# Shaping a minibinder against a flavin reductase domain

A phenylalanine on one strand of a bacterial FMN-binding flavin reductase domain protein offers a broad, greasy ring for a partner to lean on. In the 93-residue minibinder followed here, a leucine, a methionine and a tyrosine started out gathered around it. All structures and binding outcomes below were computed, and none was measured in an experiment.

The target sequence: MLRSRNSGECVINLPTTRLTDTVVRIGNTSGAEIDKFAEFGLTSEQGEKVDAPLIDECHANFECRLHDDALVDKYNFFIFEVVKAHVAPSPKHPETLHYTGDGVFMVSGKIISRRSLFRPDML

The starting binder: GRRRRRSFDADELAEIMLDDDDDDDDDDRRRLKRAMRAASLAAMRNPEMRRIAREYLKKSKEDVPAPSSVGDEDVMYVVKGGKVYALVMRRKR

Predicted structure:
């Protein structure tokens, strides 16, 4: 949710798979008139550089200032300068969640092992 | 034990993005770099995002406005002129 008195400022909050259902439910909630973060048990902190909330439960937060508005009206395409970023101290290998449209998400960062199939000298 | 997030200013972000070494000993930098790359890869699955971003990066070196929400946007991170930009396409709802 973008909350900025300056329309040129926002925070991009990047969740992990732990928040998948919450992200969907937030997206189903209508209007900016609803405090979505508190409704879904999320904790927010004020941005350090921009007037918008950082979501503590997200893996990363990007504080942004709008840089170029030329393509917004035609394409809904925004170009922000990233002025500050925050990353959670754990887990070491987060599984980040990225919406790709039509109810589908890409997940990145899963680590799998087939160690038992390797010969010991190939490890 | 600290609950604080590691924070990076704009200059540090540019350095992180431009560093080719993926075996960085700094776990926080590595996780942030991989998160930005993953977001960019996801955004590149959208052909409209690819077309518009390519056109912009070839021709434009100027200005932009805002808003966004959690998890419903295509976001591509790029470095230009020593600064990190988030190229965001909001899906229509």
């Amino acid at each position: 949710m973008l909350r900025s008195r300056n329309s040129g400022e926002c925070v991009i909050n990047l969740p992990t798979t732990r928040l998948t259902d919450t992200v969907v439910r937030i997206g189903n909630t209508s209007g900016a008139e609803i405090d979505k973060f508190a409704e879904f048990g999320l904790t927010s902190e004020q941005g350090e550089k921009v007037d918008a909330p950082l979501i503590d439960e997200c893996h990363a937060n990007f504080e942004c200032r709008l840089h170029d508005d030329a393509l917004v009206d035609k394409y809904n395409f925004f170009i922000f300068e990233v002025v500050k970023a925050h990353v959670a101290p754990s887990p070491k290998h987060p599984e980040t969640l990225h919406y790709t449209g039509d109810g589908v998400f890409m997940v990145s960062g899963k680590i799998i092992s087939r160690r038992s199939l390797f010969r010991p000298d190939m490890l | 034990g600290r609950r604080r997030r590691r924070s990076f200013d704009a200059d540090e972000l540019a350095e992180i993005m431009l560093d080719d070494d993926d075996d960085d000993d700094d776990d926080d930098r590595r996780r942030l770099k991989r998160a930005m790359r993953a977001a960019s890869l996801a955004a590149m699955r959208n052909p409209e995002m690819r077309r518009i971003a390519r056109e912009y990066l070839k021709k434009s070196k100027e200005d932009v406005p805002a808003p966004s929400s959690v998890g419903d946007e295509d976001v591509m991170y790029v470095v230009k002129g020593g600064k990190v930009y988030a190229l965001v396409m909001r899906r229509k709802r």

That phenylalanine was the target's F62, and its partners were the binder's L32, M36 and Y77. The binder's first strand paired with the target backbone at A85 and V87, and its third strand at F78, F80 and V82. A script chose the substitutions, building each mutant on the best design so far.

## F8V, L13F, D63S and A66V

One would expect this mutant to bind the target more weakly than the starting design. In the binder's first helix, L13 had rested against target V82, K84 and A85, whereas the larger phenylalanine reached F62 and left K84. Binder V8 kept the backbone hydrogen bond to target A85, and loop positions 63 and 66 had no lasting contact before or after. The ring at 13 may have fitted poorly, but its effect was not isolated. The substitutions were dropped.

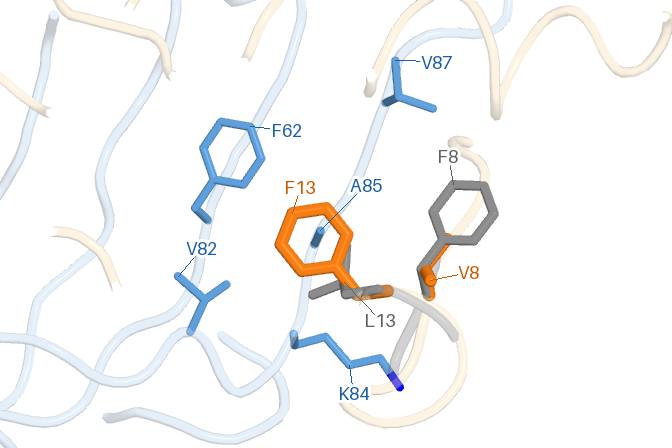
Binder L13F and F8V beside target F62, V82, K84, A85 and V87, with old side chains gray, new ones orange and target residues blue. Dashes in these pictures mark polar contacts in a single prediction; the text counts only contacts that most of the models share.

## E62I and A66P

The predicted affinity with E62I and A66P trailed that of the starting design, which stayed in place. Neither binder loop position held on to the target in either version, so the contacts did not explain the loss.

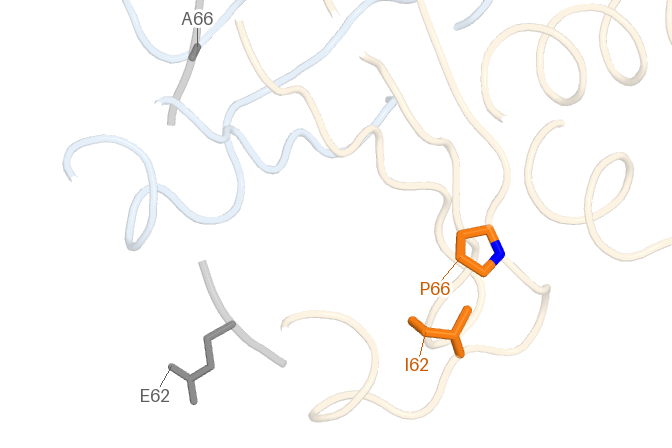
A66P and E62I, with the old binder laid onto the new pose and no target residue near enough to draw.

## D28S and S60T

D28S and S60T basically left predicted binding where it was, and neither was kept. In the binder's second helix, D28 had leaned on target V87, which the shorter serine only grazed. Binder position 60 made no lasting contact either way. The packing at 28 seemed dispensable.

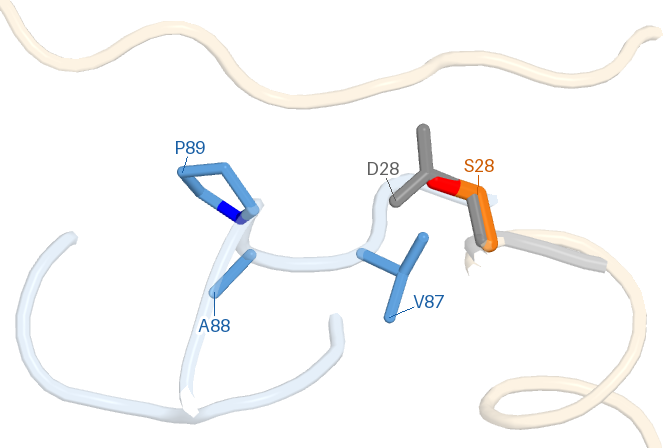
Binder D28S near target V87, A88 and P89.

## R4G, L13I, A42V and R51S

With these substitutions in place, the modelled binder plausibly bound about as well as before. Binder I13 held target K84 and A85 but let go of V82, while V42 sat against target H98 and M106 as alanine had. The replaced arginines had only brushed the target. Modest changes among aliphatic side chains appeared tolerable here, and the starting design remained the best so far.

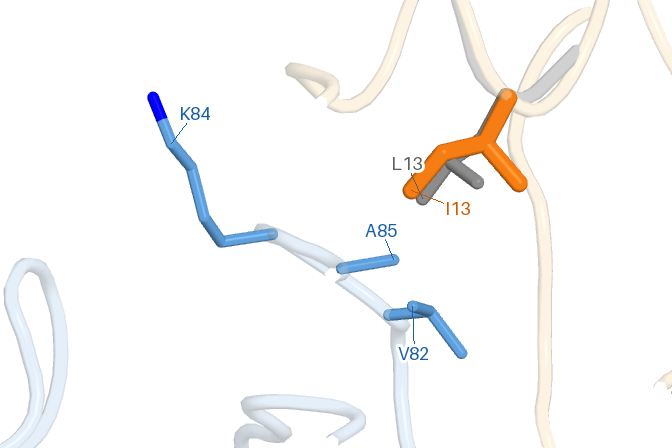
Binder L13I beside target V82, K84 and A85.

## E62K and V88R

The model said E62K and V88R weakened the interface, so both were discarded. In the binder's third strand, R88 retained valine's backbone bond to target F78 and its contact with F80, but nearby binder R90 slipped off F78. Binder K62 gained hydrogen bonds involving the backbone, to target D68 and D69. A long, charged side chain may have suited the aromatic patch poorly, though the loop substitution could also have contributed.

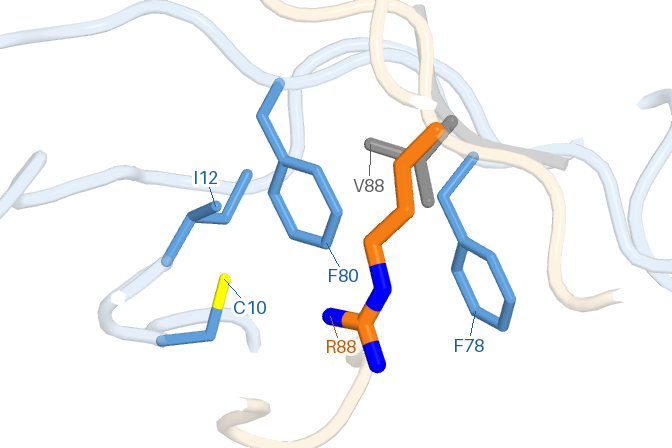
Binder V88R among target C10, I12, F78 and F80.

## D9E and R90F

The D9E and R90F mutant was expected to bind more weakly than the starting design and was set aside. Binder E9 reached farther than aspartate, forming salt bridges with target K49 and K84. Binder F90 lay against target F78 and F80, where arginine had touched N76 and F78, and its backbone pairing with N76 lapsed. The new contacts looked chemically reasonable, leaving the cause of the decline unclear.

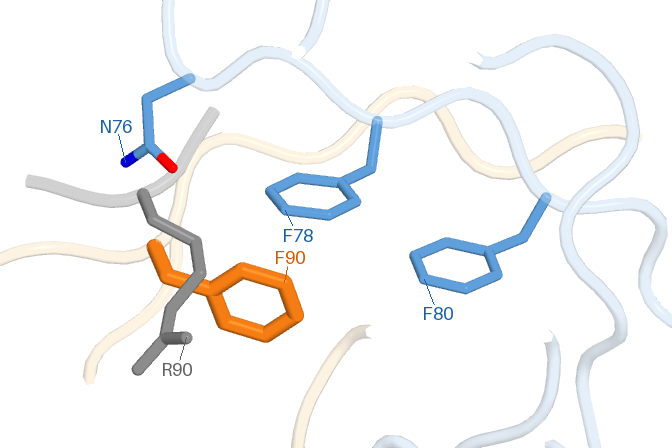
Binder R90F beside target N76, F78 and F80.

## A39T and Y85L

Together, A39T and Y85L pushed predicted binding upward, making this the best design so far. In the binder's second helix, A39 had skimmed target H98, while threonine settled against M1. In the third strand, L85 kept tyrosine's contacts with target H67 and E81 but gave up F80. Elsewhere, binder E55 gained a hydrogen bond to target Y75, and binder D72 met target Y99. A slightly different seating may have helped, but neither substitution could take the credit alone. Both were carried forward.

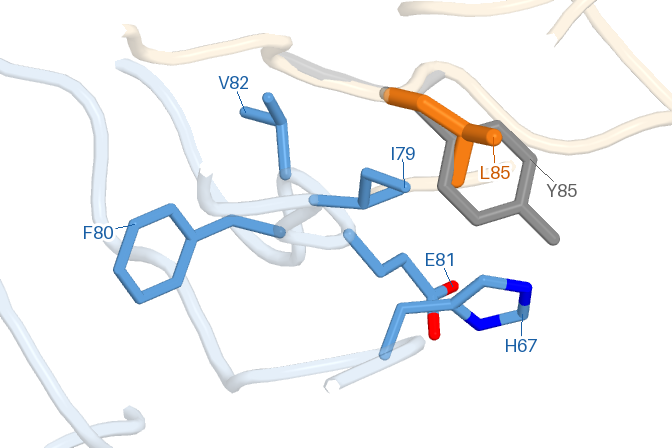
Binder Y85L beside target H67, I79, F80, E81 and V82.

## R3I, D63Q, V64I and G71I

With these loop substitutions, the binder was predicted to bind worse than the best design so far, and they were dropped. Binder G71 had only skimmed target Y99, whereas isoleucine reached M1, L2, V23 and G27. Meanwhile, binder I64 lost valine's contact with target Y75, and binder R90 loosened its hold on target N76 and F78. Contacts at binder positions 3 and 63 were unchanged. The loop may have gained its new patch at the expense of existing ones.

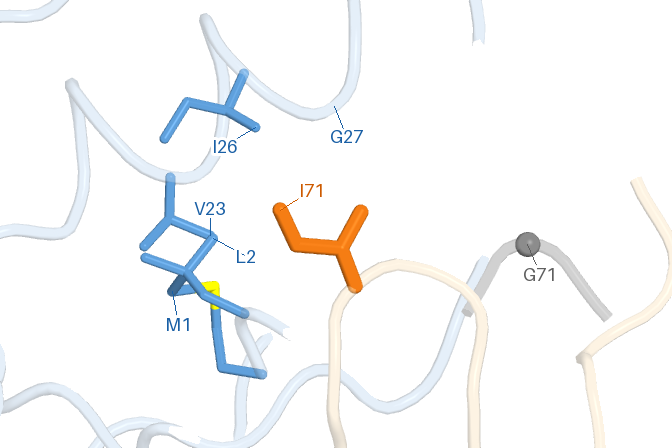
Binder G71I near target M1, L2, V23, I26 and G27, with the old binder laid onto the new pose.

## R5A, A35S, E55D and A86D

According to the model, this set weakened the interface, and it was not kept. Binder R5 had hydrogen-bonded to the backbone of target D56, C58 and H59 while lying across V87 and A88. Alanine managed only glancing contact. Binder D55, shorter than glutamate, lost target Y75, although binder S35 gained a hydrogen bond to target H59. Binder D86 preserved the strand pairing with target F80 but placed a charge against hydrophobic V82. Either the lost contacts or that awkward charge could have been responsible.

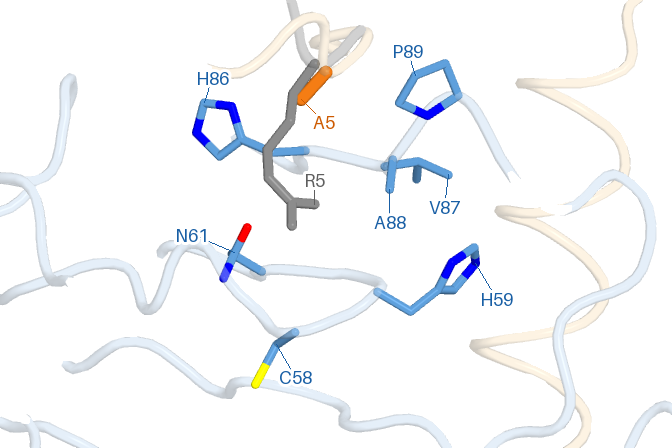
Binder R5A near target C58, H59, N61 and H86 through P89.

## R31L and Y77F

One would expect the R31L and Y77F mutant to bind about as tightly as the best design so far, which was retained. Binder L31 still covered target H59, P89 and P94, without arginine's contact with K92 or its hydrogen bond to the P89 backbone. Binder F77 touched target F62 and V82 just as tyrosine had. Nonpolar packing seemed to matter more than the polar tips at both positions.

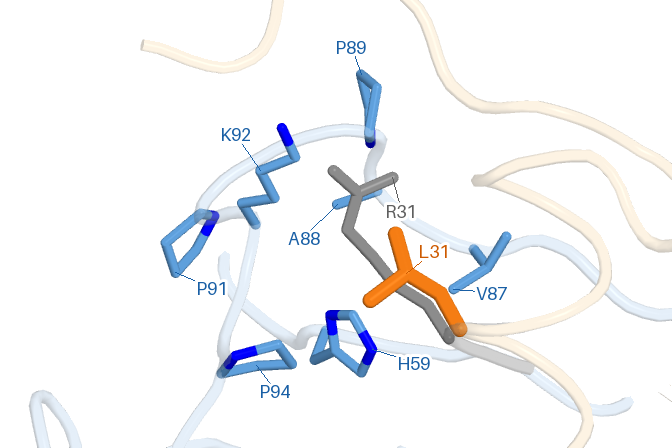
Binder R31L among target residues including H59, P89, K92 and P94.

## F8L, L32F, D63F and K83A

The predicted affinity of this mutant fell far below that of the best design so far, and it was discarded. Binder L32 had nestled against target F62 and A85, but phenylalanine left F62 and lay along A85, H86 and V87. In the binder's third strand, K83A removed a salt bridge to target E81 and a contact with H67. Binder L8 kept its backbone bond, and position 63 still had no settled partner. Disturbed packing at target F62 and the missing charge pair were both plausible causes, though neither was tested alone.

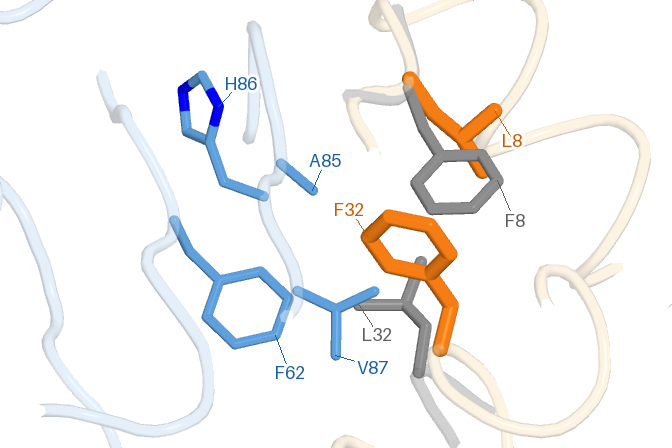
Binder L32F and F8L beside target F62, A85, H86 and V87.

## R4G, R5F, E55L and D72A

These substitutions moved predicted binding upward, and the mutant became the best design so far. Binder F5 gave up arginine's hydrogen bonds and laid its ring against target H86, V87 and A88. The binder's tip found new partners: G1 hydrogen-bonded to target D56, and R2 formed a salt bridge with D56 and a hydrogen bond to N61. Glycine at 4, itself hardly in contact, may have helped the tip bend.

Binder L55 stayed against target Y75 without glutamate's hydrogen bond, a reasonable pairing of leucine with an aromatic ring, while binder A72 largely withdrew from target Y99. The gain belonged to the whole set, which was carried forward.

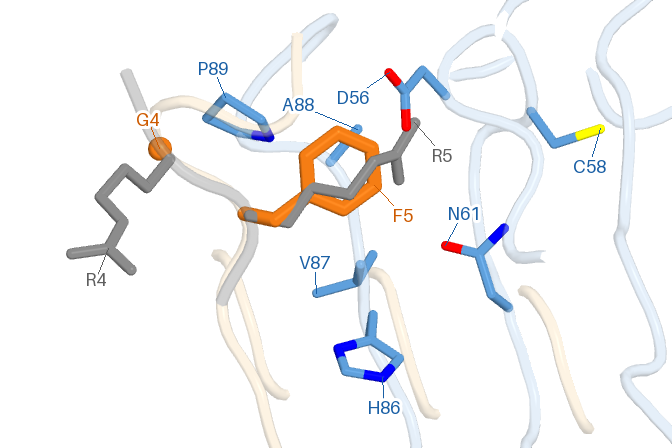
Binder R5F and R4G near target D56, C58, N61 and H86 through P89.

## F5W, D27E, R34K and G71A

With this set in place, the modelled binder plausibly bound about the same, so nothing was adopted. Binder W5 kept phenylalanine's partners and spread onto target D56, H59, N61 and P89. The other substituted positions made fleeting contact at most. A wider footprint brought no evident benefit.

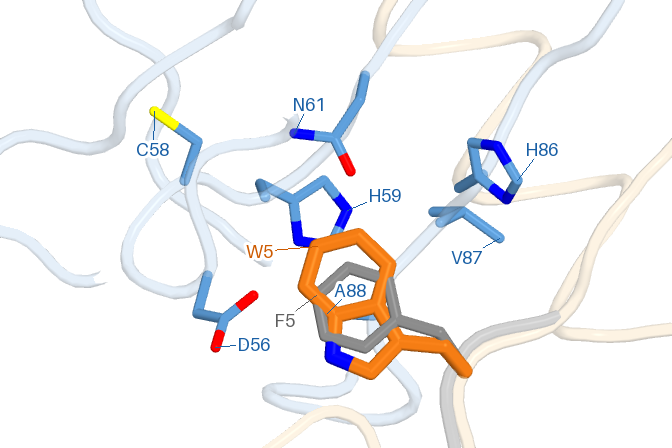
Binder F5W among target D56, C58, H59, N61, H86, V87 and A88.

## F5R and A53V

The model said F5R and A53V left the interface about as strong as before, and the best design so far stood. Restoring binder R5 brought back the hydrogen bonds to the backbone of target D56, C58 and H59. In the third helix, V53 pressed against target F77, which alanine had only grazed. The tie suggested that phenylalanine at 5 had not produced the earlier gain by itself.

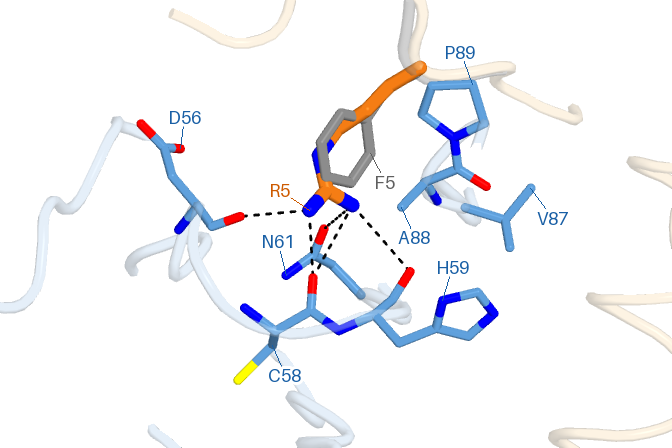
Binder F5R near target D56, C58, H59, N61, V87, A88 and P89.

## F8Y and R90P

The F8Y and R90P mutant was expected to bind about as tightly as the best design so far and was not kept. Binder Y8 preserved the backbone bond to target A85 but lost contact with V87. Binder P90 rested on target N76 and F78, without arginine's contact with L2 or its backbone bonds to N76. Proline has no backbone NH to donate, so hydrogen bonding just beyond the strand's end appeared optional.

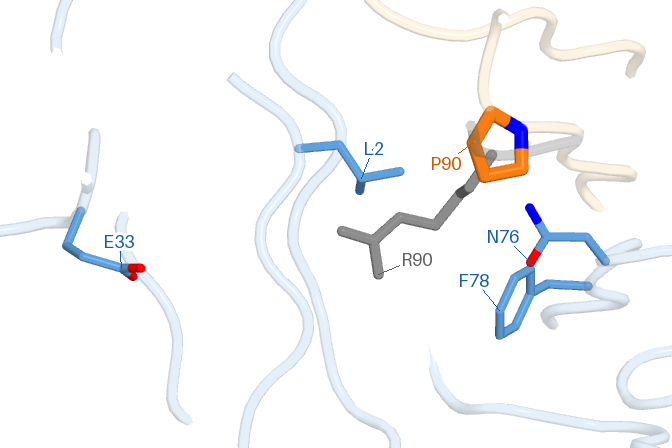
Binder R90P near target L2, E33, N76 and F78.

## M36V and M49L

The computed affinity with M36V and M49L roughly equalled that of the best design so far, and the methionines stayed. Binder V36 still reached target F62, while binder L49 only brushed target F77, where methionine had sat firmly. Shorter hydrophobic side chains may have sufficed because other binder residues also covered both rings.

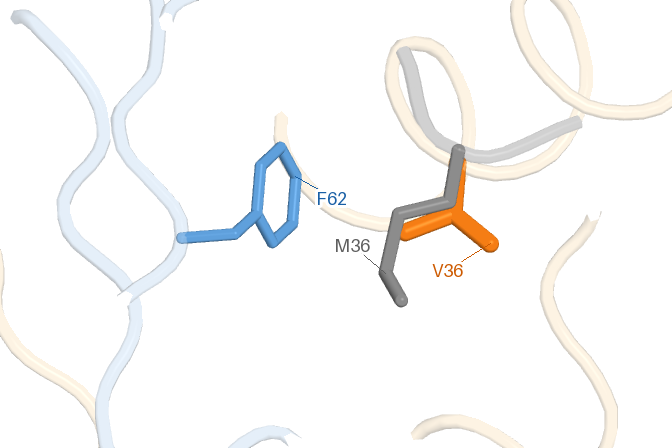
Binder M36V beside target F62.

## R3K, F5K, F8V and L87Y

Basically, these substitutions did not move predicted binding, and none was retained. Binder K5 kept phenylalanine's packing partners and added hydrogen bonds to target N61 and the backbone of I55, D56 and C58. Binder R2 lost its salt bridge to target D56, perhaps offsetting that gain, while position 3 stayed peripheral. Binder V8 maintained the strand pairing, and Y87 covered target F77 and I79 as leucine had.

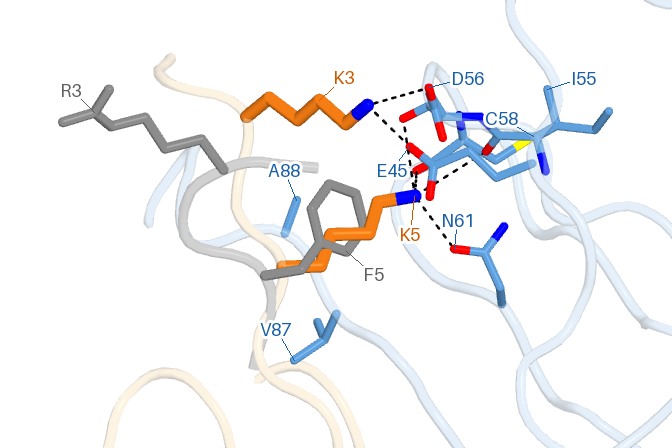
Binder F5K and R3K near target E45, I55, D56, C58, N61, V87 and A88.

## R45Y and E73A

With R45Y and E73A, the binder was predicted to bind about the same, and neither was kept. Binder Y45 settled on target M106, which arginine had only skimmed, but binder A42 lost that same partner. Binder A73 shed glutamate's faint contacts with target L2 and Y99. It looked like an even exchange.

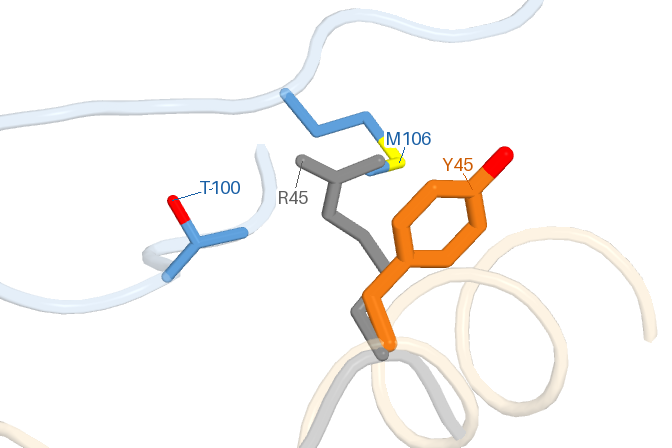
Binder R45Y beside target T100 and M106.

## The resulting design

The best design overall carried R4G, R5F, A39T, E55L, D72A and Y85L, and it was predicted to bind far better than the start, with a confidently modelled interface.

Its sequence: GRRGFRSFDADELAEIMLDDDDDDDDDDRRRLKRAMRATSLAAMRNPEMRRIARLYLKKSKEDVPAPSSVGAEDVMYVVKGGKVLALVMRRKR

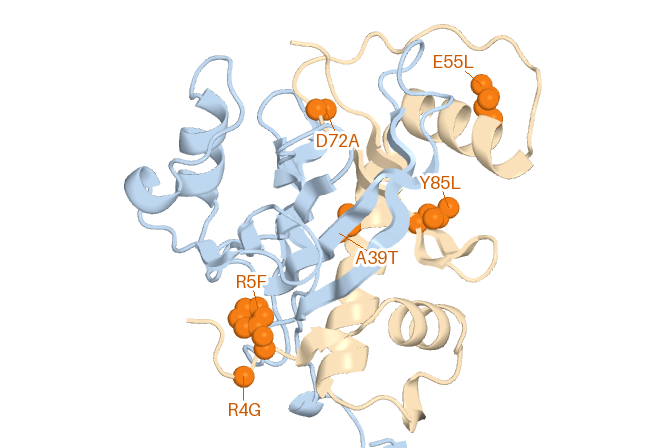
The whole final complex, with the target pale blue, the binder pale orange and side chains that differ from the start shown as orange spheres.

## What this target wants from a binder

The predictions favored a binder built on backbone pairing, with positions 6 and 8 against target V87 and A85, and positions 84, 86 and 88 against target V82, F80 and F78. Around that frame, they favored hydrophobic cover: binder 32, 36 and 77 on target F62, and binder 49, 52, 55, 87 and 89 across target Y75, F77 and I79. Lysine at binder 83 complemented target E81, and leucine at 85 was favored together with threonine at 39.

At binder position 5, the predictions accepted aromatic or long basic side chains able to lie across target V87 and A88, whereas alanine appeared only in a losing mutant. Positions 8, 31 and 36 allowed some variety.

Because substitutions always came in groups, the cautions remain inferences. The predictions leaned against charges at binder 86 and 88, phenylalanine in place of the aliphatic residues at 13 and 32, and removal of the lysine at 83. Every mutant that altered the binder loop between 62 and 66 also fared worse, often without an explanation in that loop's contacts. Overall, they favored leaving that loop alone, keeping the strands paired and meeting the target's aromatic rings with nonpolar side chains that fit.